# Designing an antibody Fv against a HEAT repeat surface

This site posed a problem of mixed chemistry: exposed nonpolar and aromatic side chains on helices lay beside acidic and basic ones, so a binder had to cover greasy surface without stranding charges. The target was a HEAT repeat sequence from Candidatus Micrarchaeota, possibly one domain of a larger protein.

Target sequence: MNDVIAVLIKKLSSKSVLERKEAIRGLKQHMGNSHMARLSLDYISEHDPSYTIRNLARQALPTQEKTPIWERTHVFSTEG

Starting Fv: VH: QVQLTESGPGLVAPSQSLSITCTVSGFYFFLLADHWVRQPPGKGLEWLVVIWQNEDKDYNSALKSRLSISKDNSKSQVFLKMNSLQTDDTAMYYCARGLFLEYWGQGTTLTVSS VL: DIELTQSPATLSVTPGDSVSLSCRASQSVDDVLHWYQQKSHESPRLLIKYASKLDSGIPSRFSGSGSGTDFTLSINSVETEDFGMYFCQQGDYHSYTFGGGTKLEIK

Folding the sequences together gives this model.
């Protein structure tokens, strides 16, 4: 249980992009029942030097809603 | 909240070895890397060494032959050892944590003097 | 080894002025460049990550730009609390390098 998550978190230190991708996919599967998996993905989404890895981690996080482009426009200025 | 605290000998004679400990507290999850950085009085920052969670290490190439780093996860401690000290090793020594040094300790002063 | 050259070495300004600090890398670092502030008798504090992204809690008067080899930290309307040293830093999983720093001081 915690051993699996610890192994995955250690793989986030790999210099191999492929190993870091694998770790992110594994942590995603445990995010619903592990606070550490969620915090690790949140950290990587902001801090990994690879754009691809940051994006993959961000896509795994449930707190991000996919906001359509049209929803990001000028609507906020007038609708209280 | 993450806090890092360095402790070391303060004053050391030339040719001796430095041993400094970084103790991490208040940490609710571990970050991927621990670093040592030094700053001579009135000068800039010099990165020394990193230890990764998988225990891989990377060193400042100019100082590699004199540096070693280790950690004890059960005590939340990271250790720096530096051999063959000279007066120009006098500096503030910081530990830092994160992939690009997001969290810093308060630093501990090392003076190398006869 | 990647060298980072910061310029100018010292900027003397009056509060309310806007300033720009330069960091140049000896070879491309893509966007993997970070900025730190160090006030007198304090540890460095992360300001900007990946050239342009403000760290949490950093005032919006700070901004960063650049990629590759040329990077700029800008402070719009300097406040008295902003005086101190500014360092750029590059690195990933291989090695880490700091620039020599720029001192921002009151004129």
């Amino acid at each position: 249980m915690n051993d699996v998550i610890a192994v995955l978190i250690k793989k986030l230190s790999s210099k191999s992009v492929l190993e870091r991708k694998e770790a992110i996919r594994g942590l995603k599967q445990h995010m619903g029942n592990s606070h550490m998996a969620r915090l690790s993905l949140d950290y990587i989404s902001e801090h990994d030097p690879s754009y691809t890895i940051r994006n993959l981690a961000r896509q795994a996080l449930p707190t991000q809603e996919k906001t359509p482009i049209w929803e990001r426009t000028h609507v906020f200025s007038t609708e209280g | 909240q993450v806090q890092l605290t360095e402790s070391g000998p303060g004053l050391v004679a030339p040719s001796q070895s430095l041993s400094i400990t970084c103790t991490v507290s208040g940490f609710y999850f571990f970050l991927l890397a621990d670093h040592w950085v030094r700053q001579p009085p009135g000068k800039g920052l010099e990165w020394l060494v990193v230890i990764w969670q998988n225990e891989d290490k990377d060193y400042n190439s100019a100082l590699k032959s004199r540096l070693s780093i280790s950690k004890d996860n059960s005590k939340s401690q990271v250790f720096l050892k530096m051999n063959s000290l000279q007066t120009d090793d006098t500096a503030m020594y910081y530990c830092a944590r994160g992939l690009f040094l997001e969290y810093w300790g308060q630093g501990t002063t090392l003076t190398v003097s006869s | 080894d990647i060298e980072l050259t910061q310029s100018p070495a010292t900027l003397s300004v009056t509060p309310g002025d806007s300033v720009s600090l330069s960091c140049r890398a000896s070879q491309s670092v893509d966007d993997v460049l970070h900025w730190y502030q160090q006030k007198s008798h304090e540890s460095p504090r992360l300001l900007i990550k990946y050239a342009s992204k403000l760290d949490s809690g950093i005032p919006s008067r700070f901004s960063g730009s650049g990629s590759g080899t040329d990077f700029t930290l800008s402070i719009n309307s300097v406040e008295t609390e902003d005086f101190g040293m500014y360092f750029c830093q590059q690195g990933d999983y291989h090695s880490y390098t700091f620039g020599g720093g720029t001192k921002l001081e009151i004129k």

All structures and binding effects described here were computed, not measured. Binder residues are marked HC (heavy chain) or LC (light chain), and unmarked residues belong to the target. Numbering is sequential along each chain. Each mutant was built on and compared with the template, the best design up to that point.

## Mutant 1

L to N at HC position 32, with K to I at LC position 49, decreased predicted affinity. HC L32 in CDR-H1 had rested against L12 and Y43, and the framework residue LC K49 had formed a salt bridge with E46. Losing either interaction could have mattered, but the mutant could not be placed reliably on the target. The starting design remained the template.

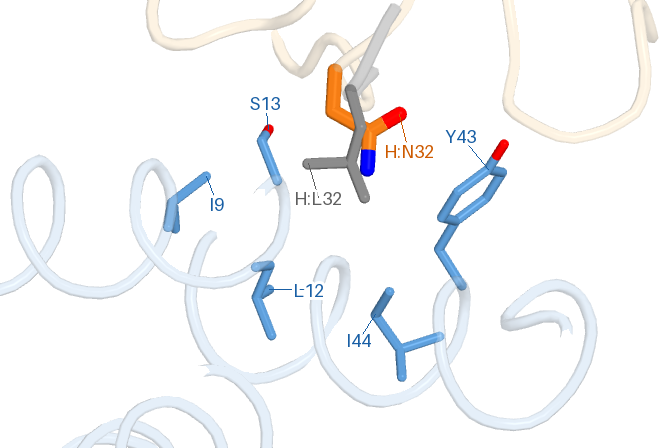
L to N at HC position 32, overlaid on the template's pose, with the old side chain gray, the new one orange and target residues, including L12 and Y43, blue. In every panel, a dashed line is a polar contact in that particular model; the text counts only contacts that most of the models share.

## Mutant 2

F to H at HC position 30, G to L at HC position 98 and Y to D at LC position 93 together lowered predicted affinity. HC F30 had covered I9 and M36, HC G98 had grazed Y43, and LC Y93 had hydrogen-bonded to D48 and the L12 backbone. No dependable pose emerged, so lost packing, crowding and repulsion from D48 remained conjectures.

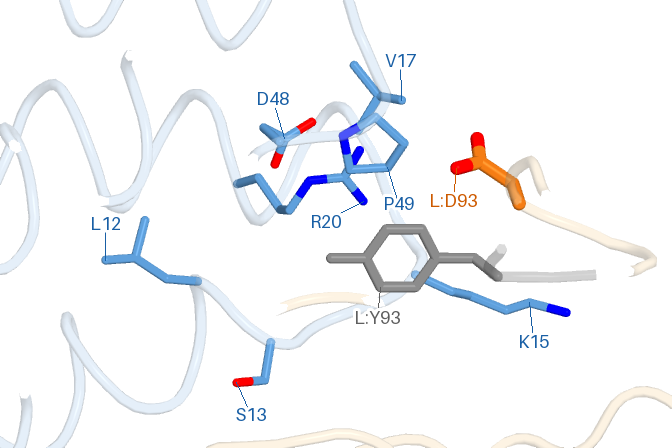
Y to D at LC position 93, near L12, K15, R20, D48 and P49.

## Mutant 3

With L to F at HC position 31, L to M at HC position 99 and Y to F at LC position 93, predicted affinity increased greatly. In CDR-H3, HC M99 kept the backbone hydrogen bond to Y43 and the packing against Y43 and H47, and also reached P49. In CDR-L3, LC F93 gave up both of tyrosine's hydrogen bonds but added S13 to its contacts with K15, R20 and P49. HC F31 lost steady contact with Y43, which HC F30 now touched. Better nonpolar fit may have outweighed the lost bonds, though no substitution was isolated. All three entered the template.

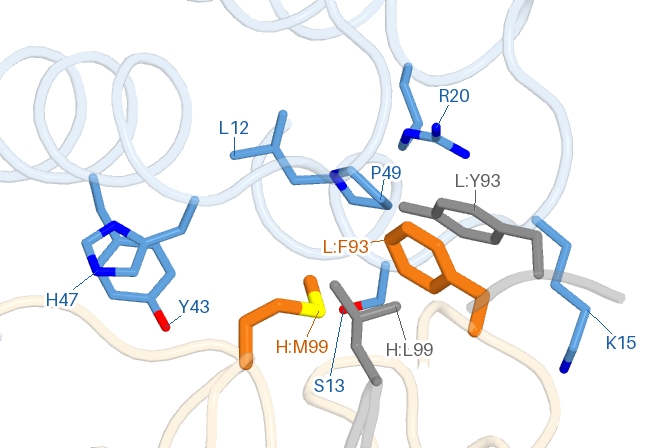
Y to F at LC position 93 and L to M at HC position 99, with K15, Y43, H47 and P49.

## Mutant 4

G to A at HC position 98 decreased predicted affinity. Like glycine, alanine only brushed Y43, but HC E102 lost its hydrogen bond to H47, while CDR-H1 gained some packing. CDR-H3 may have depended on glycine's small size or backbone freedom.

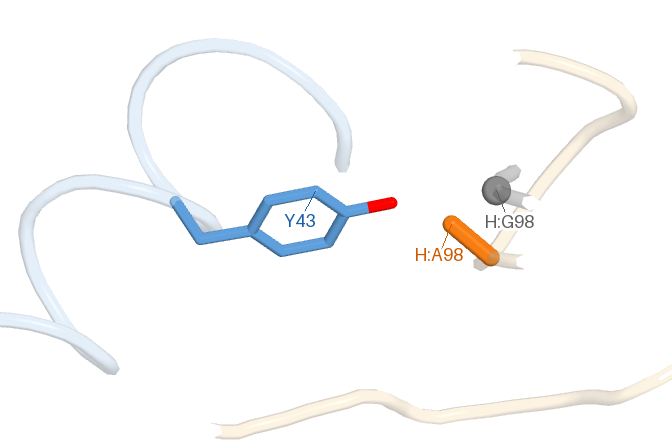
G to A at HC position 98, beside Y43.

## Mutant 5

Three LC substitutions, S to Y at position 56, D to H at position 92 and F to S at position 93, sharply decreased predicted affinity. LC S56 and LC D92 had only skimmed W70 and P49, respectively, whereas LC F93 had lain against S13, K15, R20 and P49. Serine probably could not fill that space, but there was no trustworthy pose or isolated cause.

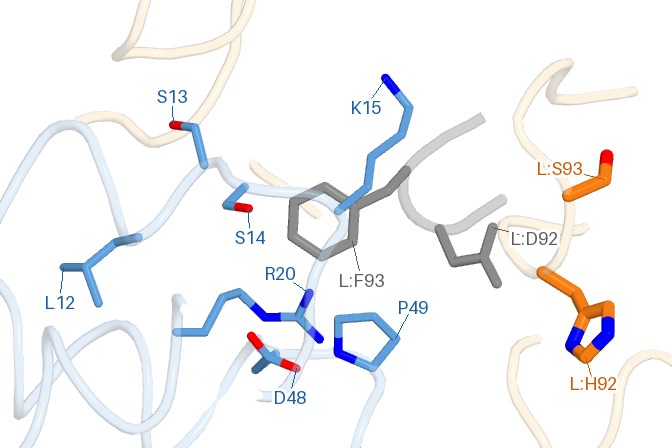
F to S at LC position 93 and D to H at LC position 92, overlaid on the template's pose near K15, R20 and P49.

## Mutant 6

Y to S at HC position 28 and F to I at HC position 30 left predicted affinity about the same. A backbone hydrogen bond between HC Y28 and T78 disappeared. HC I30 kept I9 and M36 but gave up L39, S40 and Y43. New packing of HC F29 against L39 and HC E102 against Y43 may have compensated. Neither substitution was kept.

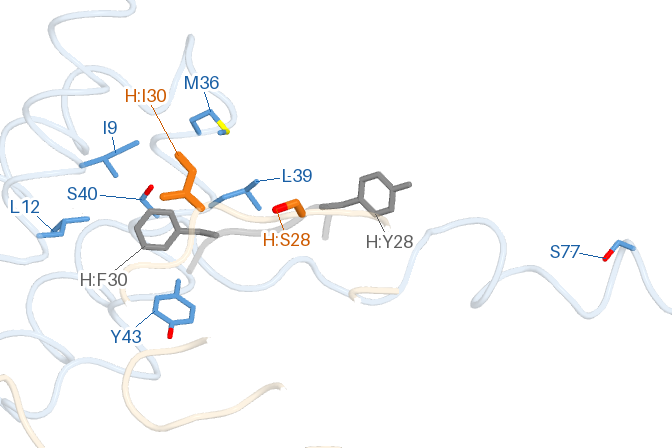
F to I at HC position 30 and Y to S at HC position 28, with I9, M36, L39 and Y43.

## Mutant 7

Y to N at HC position 28 made little difference to predicted affinity and was not adopted. The backbone bond to T78 was lost again, amid small packing changes elsewhere, which suggested that it contributed little.

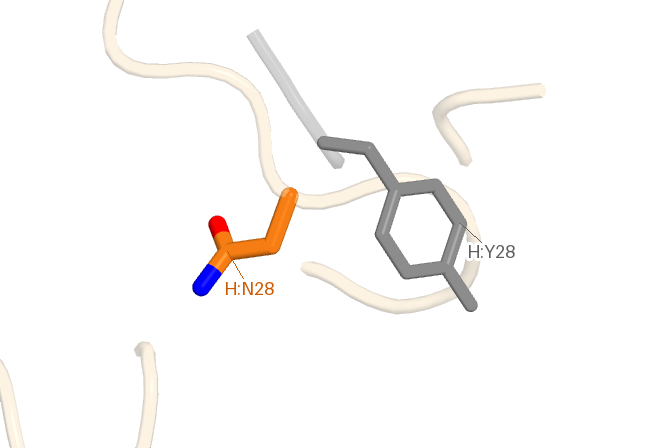
Y to N at HC position 28, with the template overlaid on the mutant's pose and no target residue close enough to draw.

## Mutant 8

L to G at HC position 32, paired with G to L at HC position 98, produced a large decrease in predicted affinity. The first removed a side chain that had touched L12 and Y43, and the second added bulk where even alanine had been unfavorable. Without a reliable pose, both explanations stayed tentative.

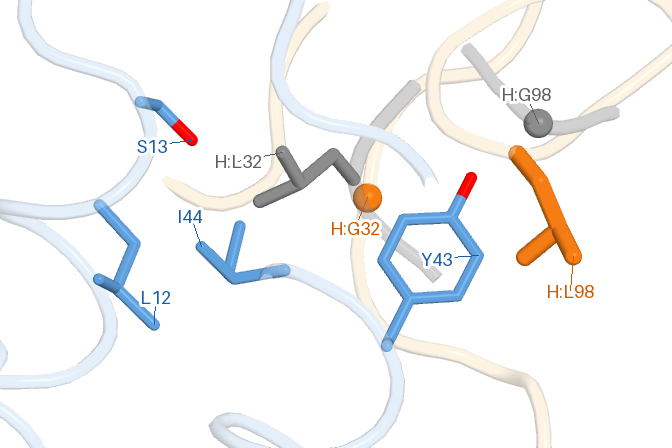
L to G at HC position 32 and G to L at HC position 98, overlaid on the template's pose near L12 and Y43.

## Mutant 9

After F to E at HC position 27, D to E at HC position 58 and F to G at LC position 93, predicted affinity fell steeply. HC F27 had made no lasting target contact, though it may have supported its loop. HC D58 had paired with K15, and LC F93 had supplied packing that glycine could not. The modelled complex was too uncertain to separate these effects.

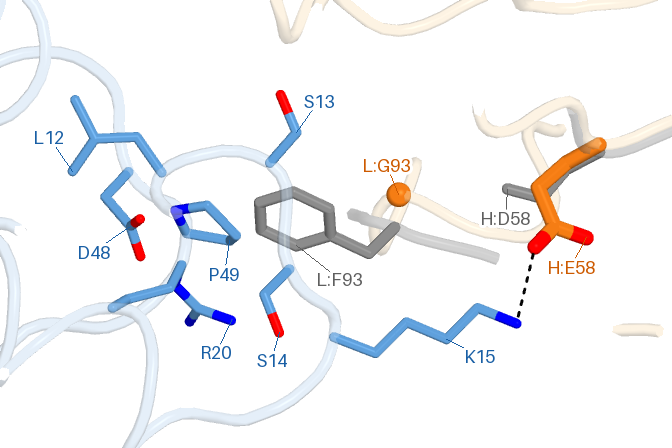
F to G at LC position 93 and D to E at HC position 58, with S13, K15, R20 and P49.

## Mutant 10

F to M at LC position 93 increased predicted affinity. Methionine retained S13, K15 and P49 while releasing R20. In CDR-H2, HC W52 gained contact with S13 and HC D56 formed a salt bridge with K15, although HC E102 in CDR-H3 lost its bond to H47. The flexible side chain may have let CDR-H2 settle around the K15 loop. This mutant became the template.

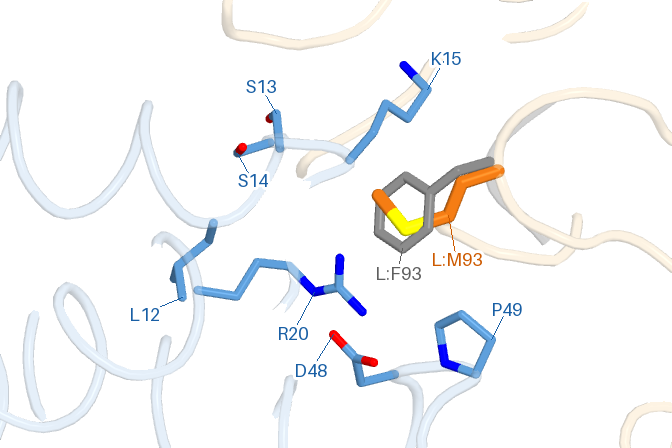
F to M at LC position 93, among S13, K15, R20 and P49.

## Mutant 11

M to L at LC position 93 strongly decreased predicted affinity. Leucine touched R20 and P49 but missed S13 and K15, and the salt bridge from HC D56 to K15 disappeared. Hydrophobicity alone seemed insufficient, with the shorter, branched side chain apparently fitting this space poorly.

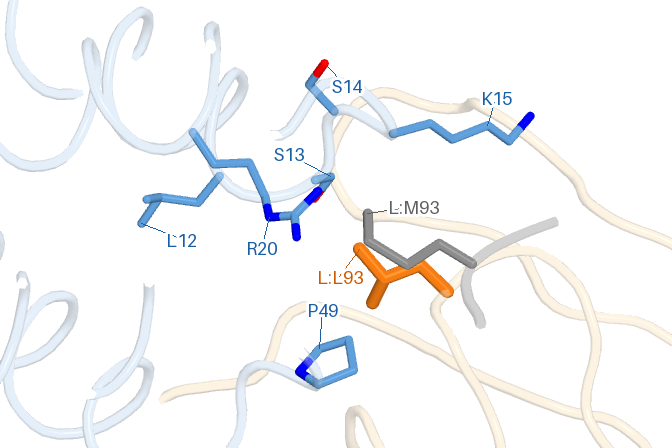
M to L at LC position 93, with S13, K15, R20 and P49.

## Mutant 12

N to L at HC position 54 and D to Y at HC position 58 brought a large drop in predicted affinity. HC N54 had lain against S13, whereas leucine only grazed A6 and K10. The pose shifted, and K15 lost its salt bridges to HC D56 and HC D58 along with its packing against LC M93. This stretch of CDR-H2 appeared to need polar side chains.

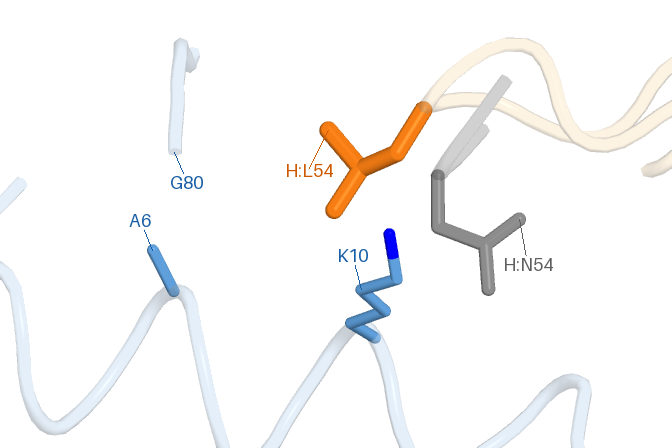
N to L at HC position 54, with the template overlaid on the mutant's pose near A6 and K10.

## Mutant 13

With V to I at LC position 32, predicted affinity held steady. Either side chain at this CDR-L1 position rested on P49, so the extra carbon apparently offered little. The template kept valine.

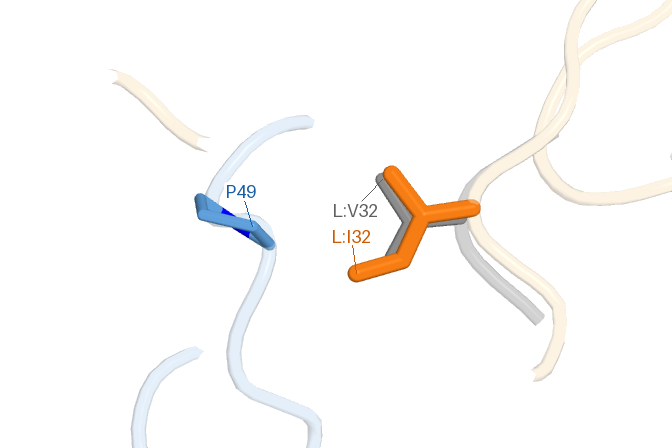
V to I at LC position 32, beside P49.

## Mutant 14

F to I at HC position 30 and Q to L at HC position 53 raised predicted affinity. HC I30 kept only M36 from phenylalanine's broad footprint. HC L53 packed against I9 and K10, which glutamine had scarcely reached, and HC F31 gained Y43. Leucine plausibly suited I9 and the aliphatic stem of K10, but neither substitution was tested alone. Both were carried into the template.

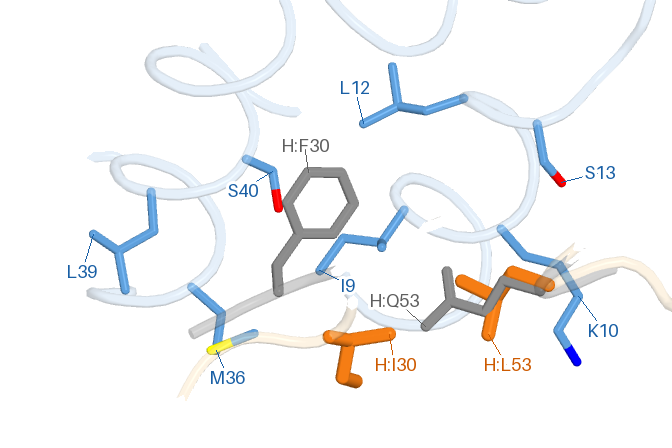
F to I at HC position 30 and Q to L at HC position 53, with I9, K10 and M36.

## Mutant 15

L to P at HC position 32 and F to L at HC position 100 gave no clear change in predicted affinity. Proline touched Y43 in place of L12 and S13, and HC L100 preserved contact with H47. HC N54 lost hydrogen bonds to S13 while HC E102 regained one to H47, perhaps an even trade. The template stood.

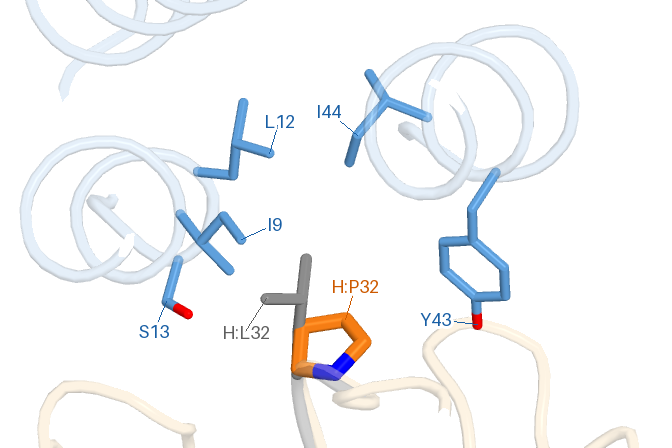
L to P at HC position 32, near L12, S13 and Y43.

## Mutant 16

F to L at HC position 100, on its own, left predicted affinity essentially unchanged and was not retained. Leucine again covered H47, so an aromatic ring seemed unnecessary there. By comparison, the proline in mutant 15 also looked roughly neutral.

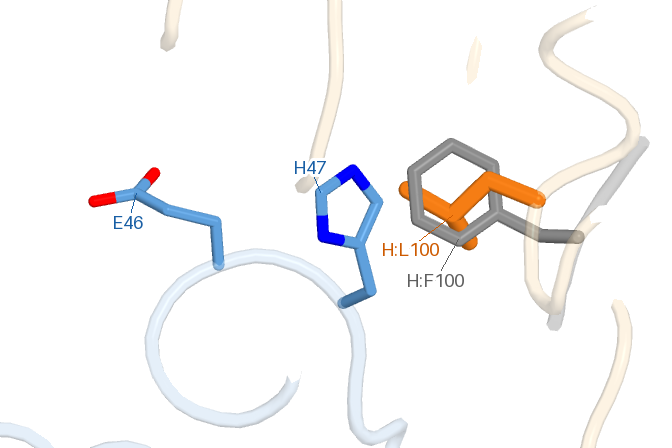
F to L at HC position 100, with the template overlaid on the mutant's pose near E46 and H47.

## Mutant 17

Combining F to I at HC position 31 with G to K at HC position 98 greatly decreased predicted affinity. HC I31 lost Y43, HC K98 now lay against it, and HC N54 lost a hydrogen bond to S13. Accommodating a long, charged side chain may have cost more than its contact returned, though the lost ring could also have mattered.

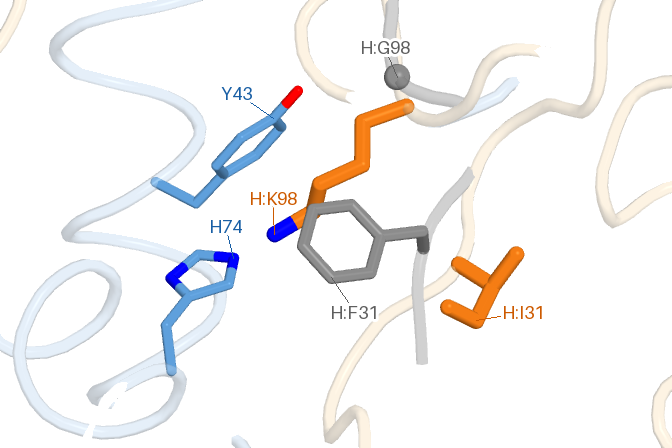
G to K at HC position 98 and F to I at HC position 31, with the template overlaid on the mutant's pose near Y43 and H74.

## Mutant 18

D to E at HC position 58, F to Y at HC position 100 and K to P at LC position 53 sharply reduced predicted affinity. HC E58 still paired with K15, and HC Y100 still touched H47. However, E46 lost its salt bridges to both LC K53 and LC K49. Proline may have distorted CDR-L2 besides removing a charge, but its effect was not isolated.

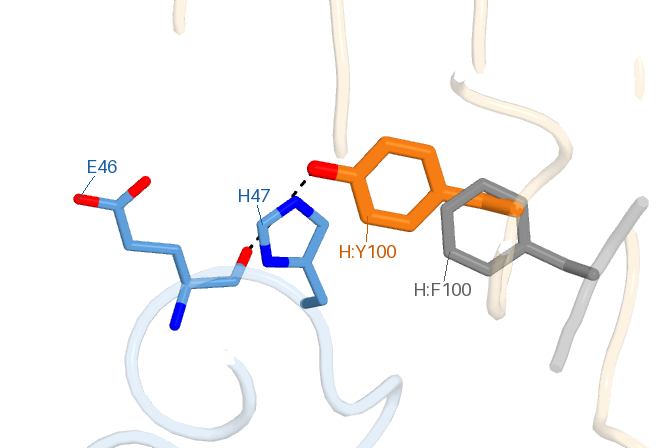
F to Y at HC position 100, beside E46 and H47.

## The final design and what the target favored

Mutant 14 was the best design overall, with a confidently modelled interface and much higher predicted affinity than the start. It carried HC I30, HC F31, HC L53, HC M99 and LC M93.

Final Fv: VH: QVQLTESGPGLVAPSQSLSITCTVSGFYFIFLADHWVRQPPGKGLEWLVVIWLNEDKDYNSALKSRLSISKDNSKSQVFLKMNSLQTDDTAMYYCARGMFLEYWGQGTTLTVSS VL: DIELTQSPATLSVTPGDSVSLSCRASQSVDDVLHWYQQKSHESPRLLIKYASKLDSGIPSRFSGSGSGTDFTLSINSVETEDFGMYFCQQGDMHSYTFGGGTKLEIK

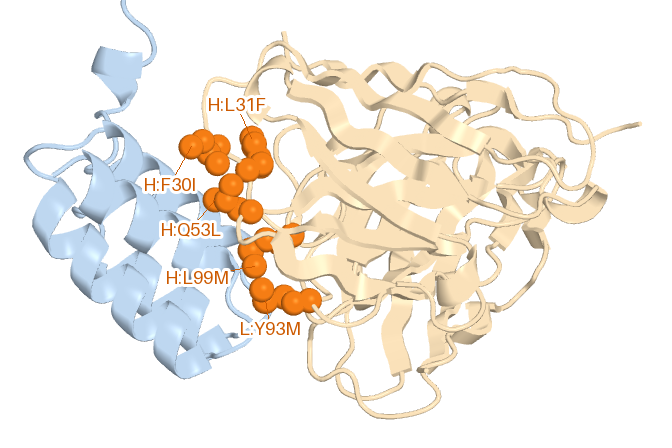
The final complex, with the target pale blue, the binder pale orange and side chains that differ from the start as orange spheres.

The predictions favored a nonpolar cover over the helices: HC positions 29 to 32 across L12, M36, L39 and Y43, HC L53 against I9 and K10, and HC M99 over Y43 and H47. LC Y50 added packing and hydrogen bonds to the backbone of H47 and D48. At LC position 93, between K15 and P49, flexible methionine was preferred to phenylalanine and strongly preferred to leucine.

Around that core, the favored design matched polar groups: HC N54 with S13, HC E102 with Y43, HC D56 and HC D58 with K15, LC K49 and LC K53 with E46, and LC D31 with R54. HC position 28 tolerated asparagine, HC position 100 leucine and LC position 32 isoleucine.

The predictions argued against replacing HC G98, even with alanine. They also disfavored mutants with small or acidic residues at LC position 93, or without the charged partners of K15 or E46, although that evidence came from combined substitutions.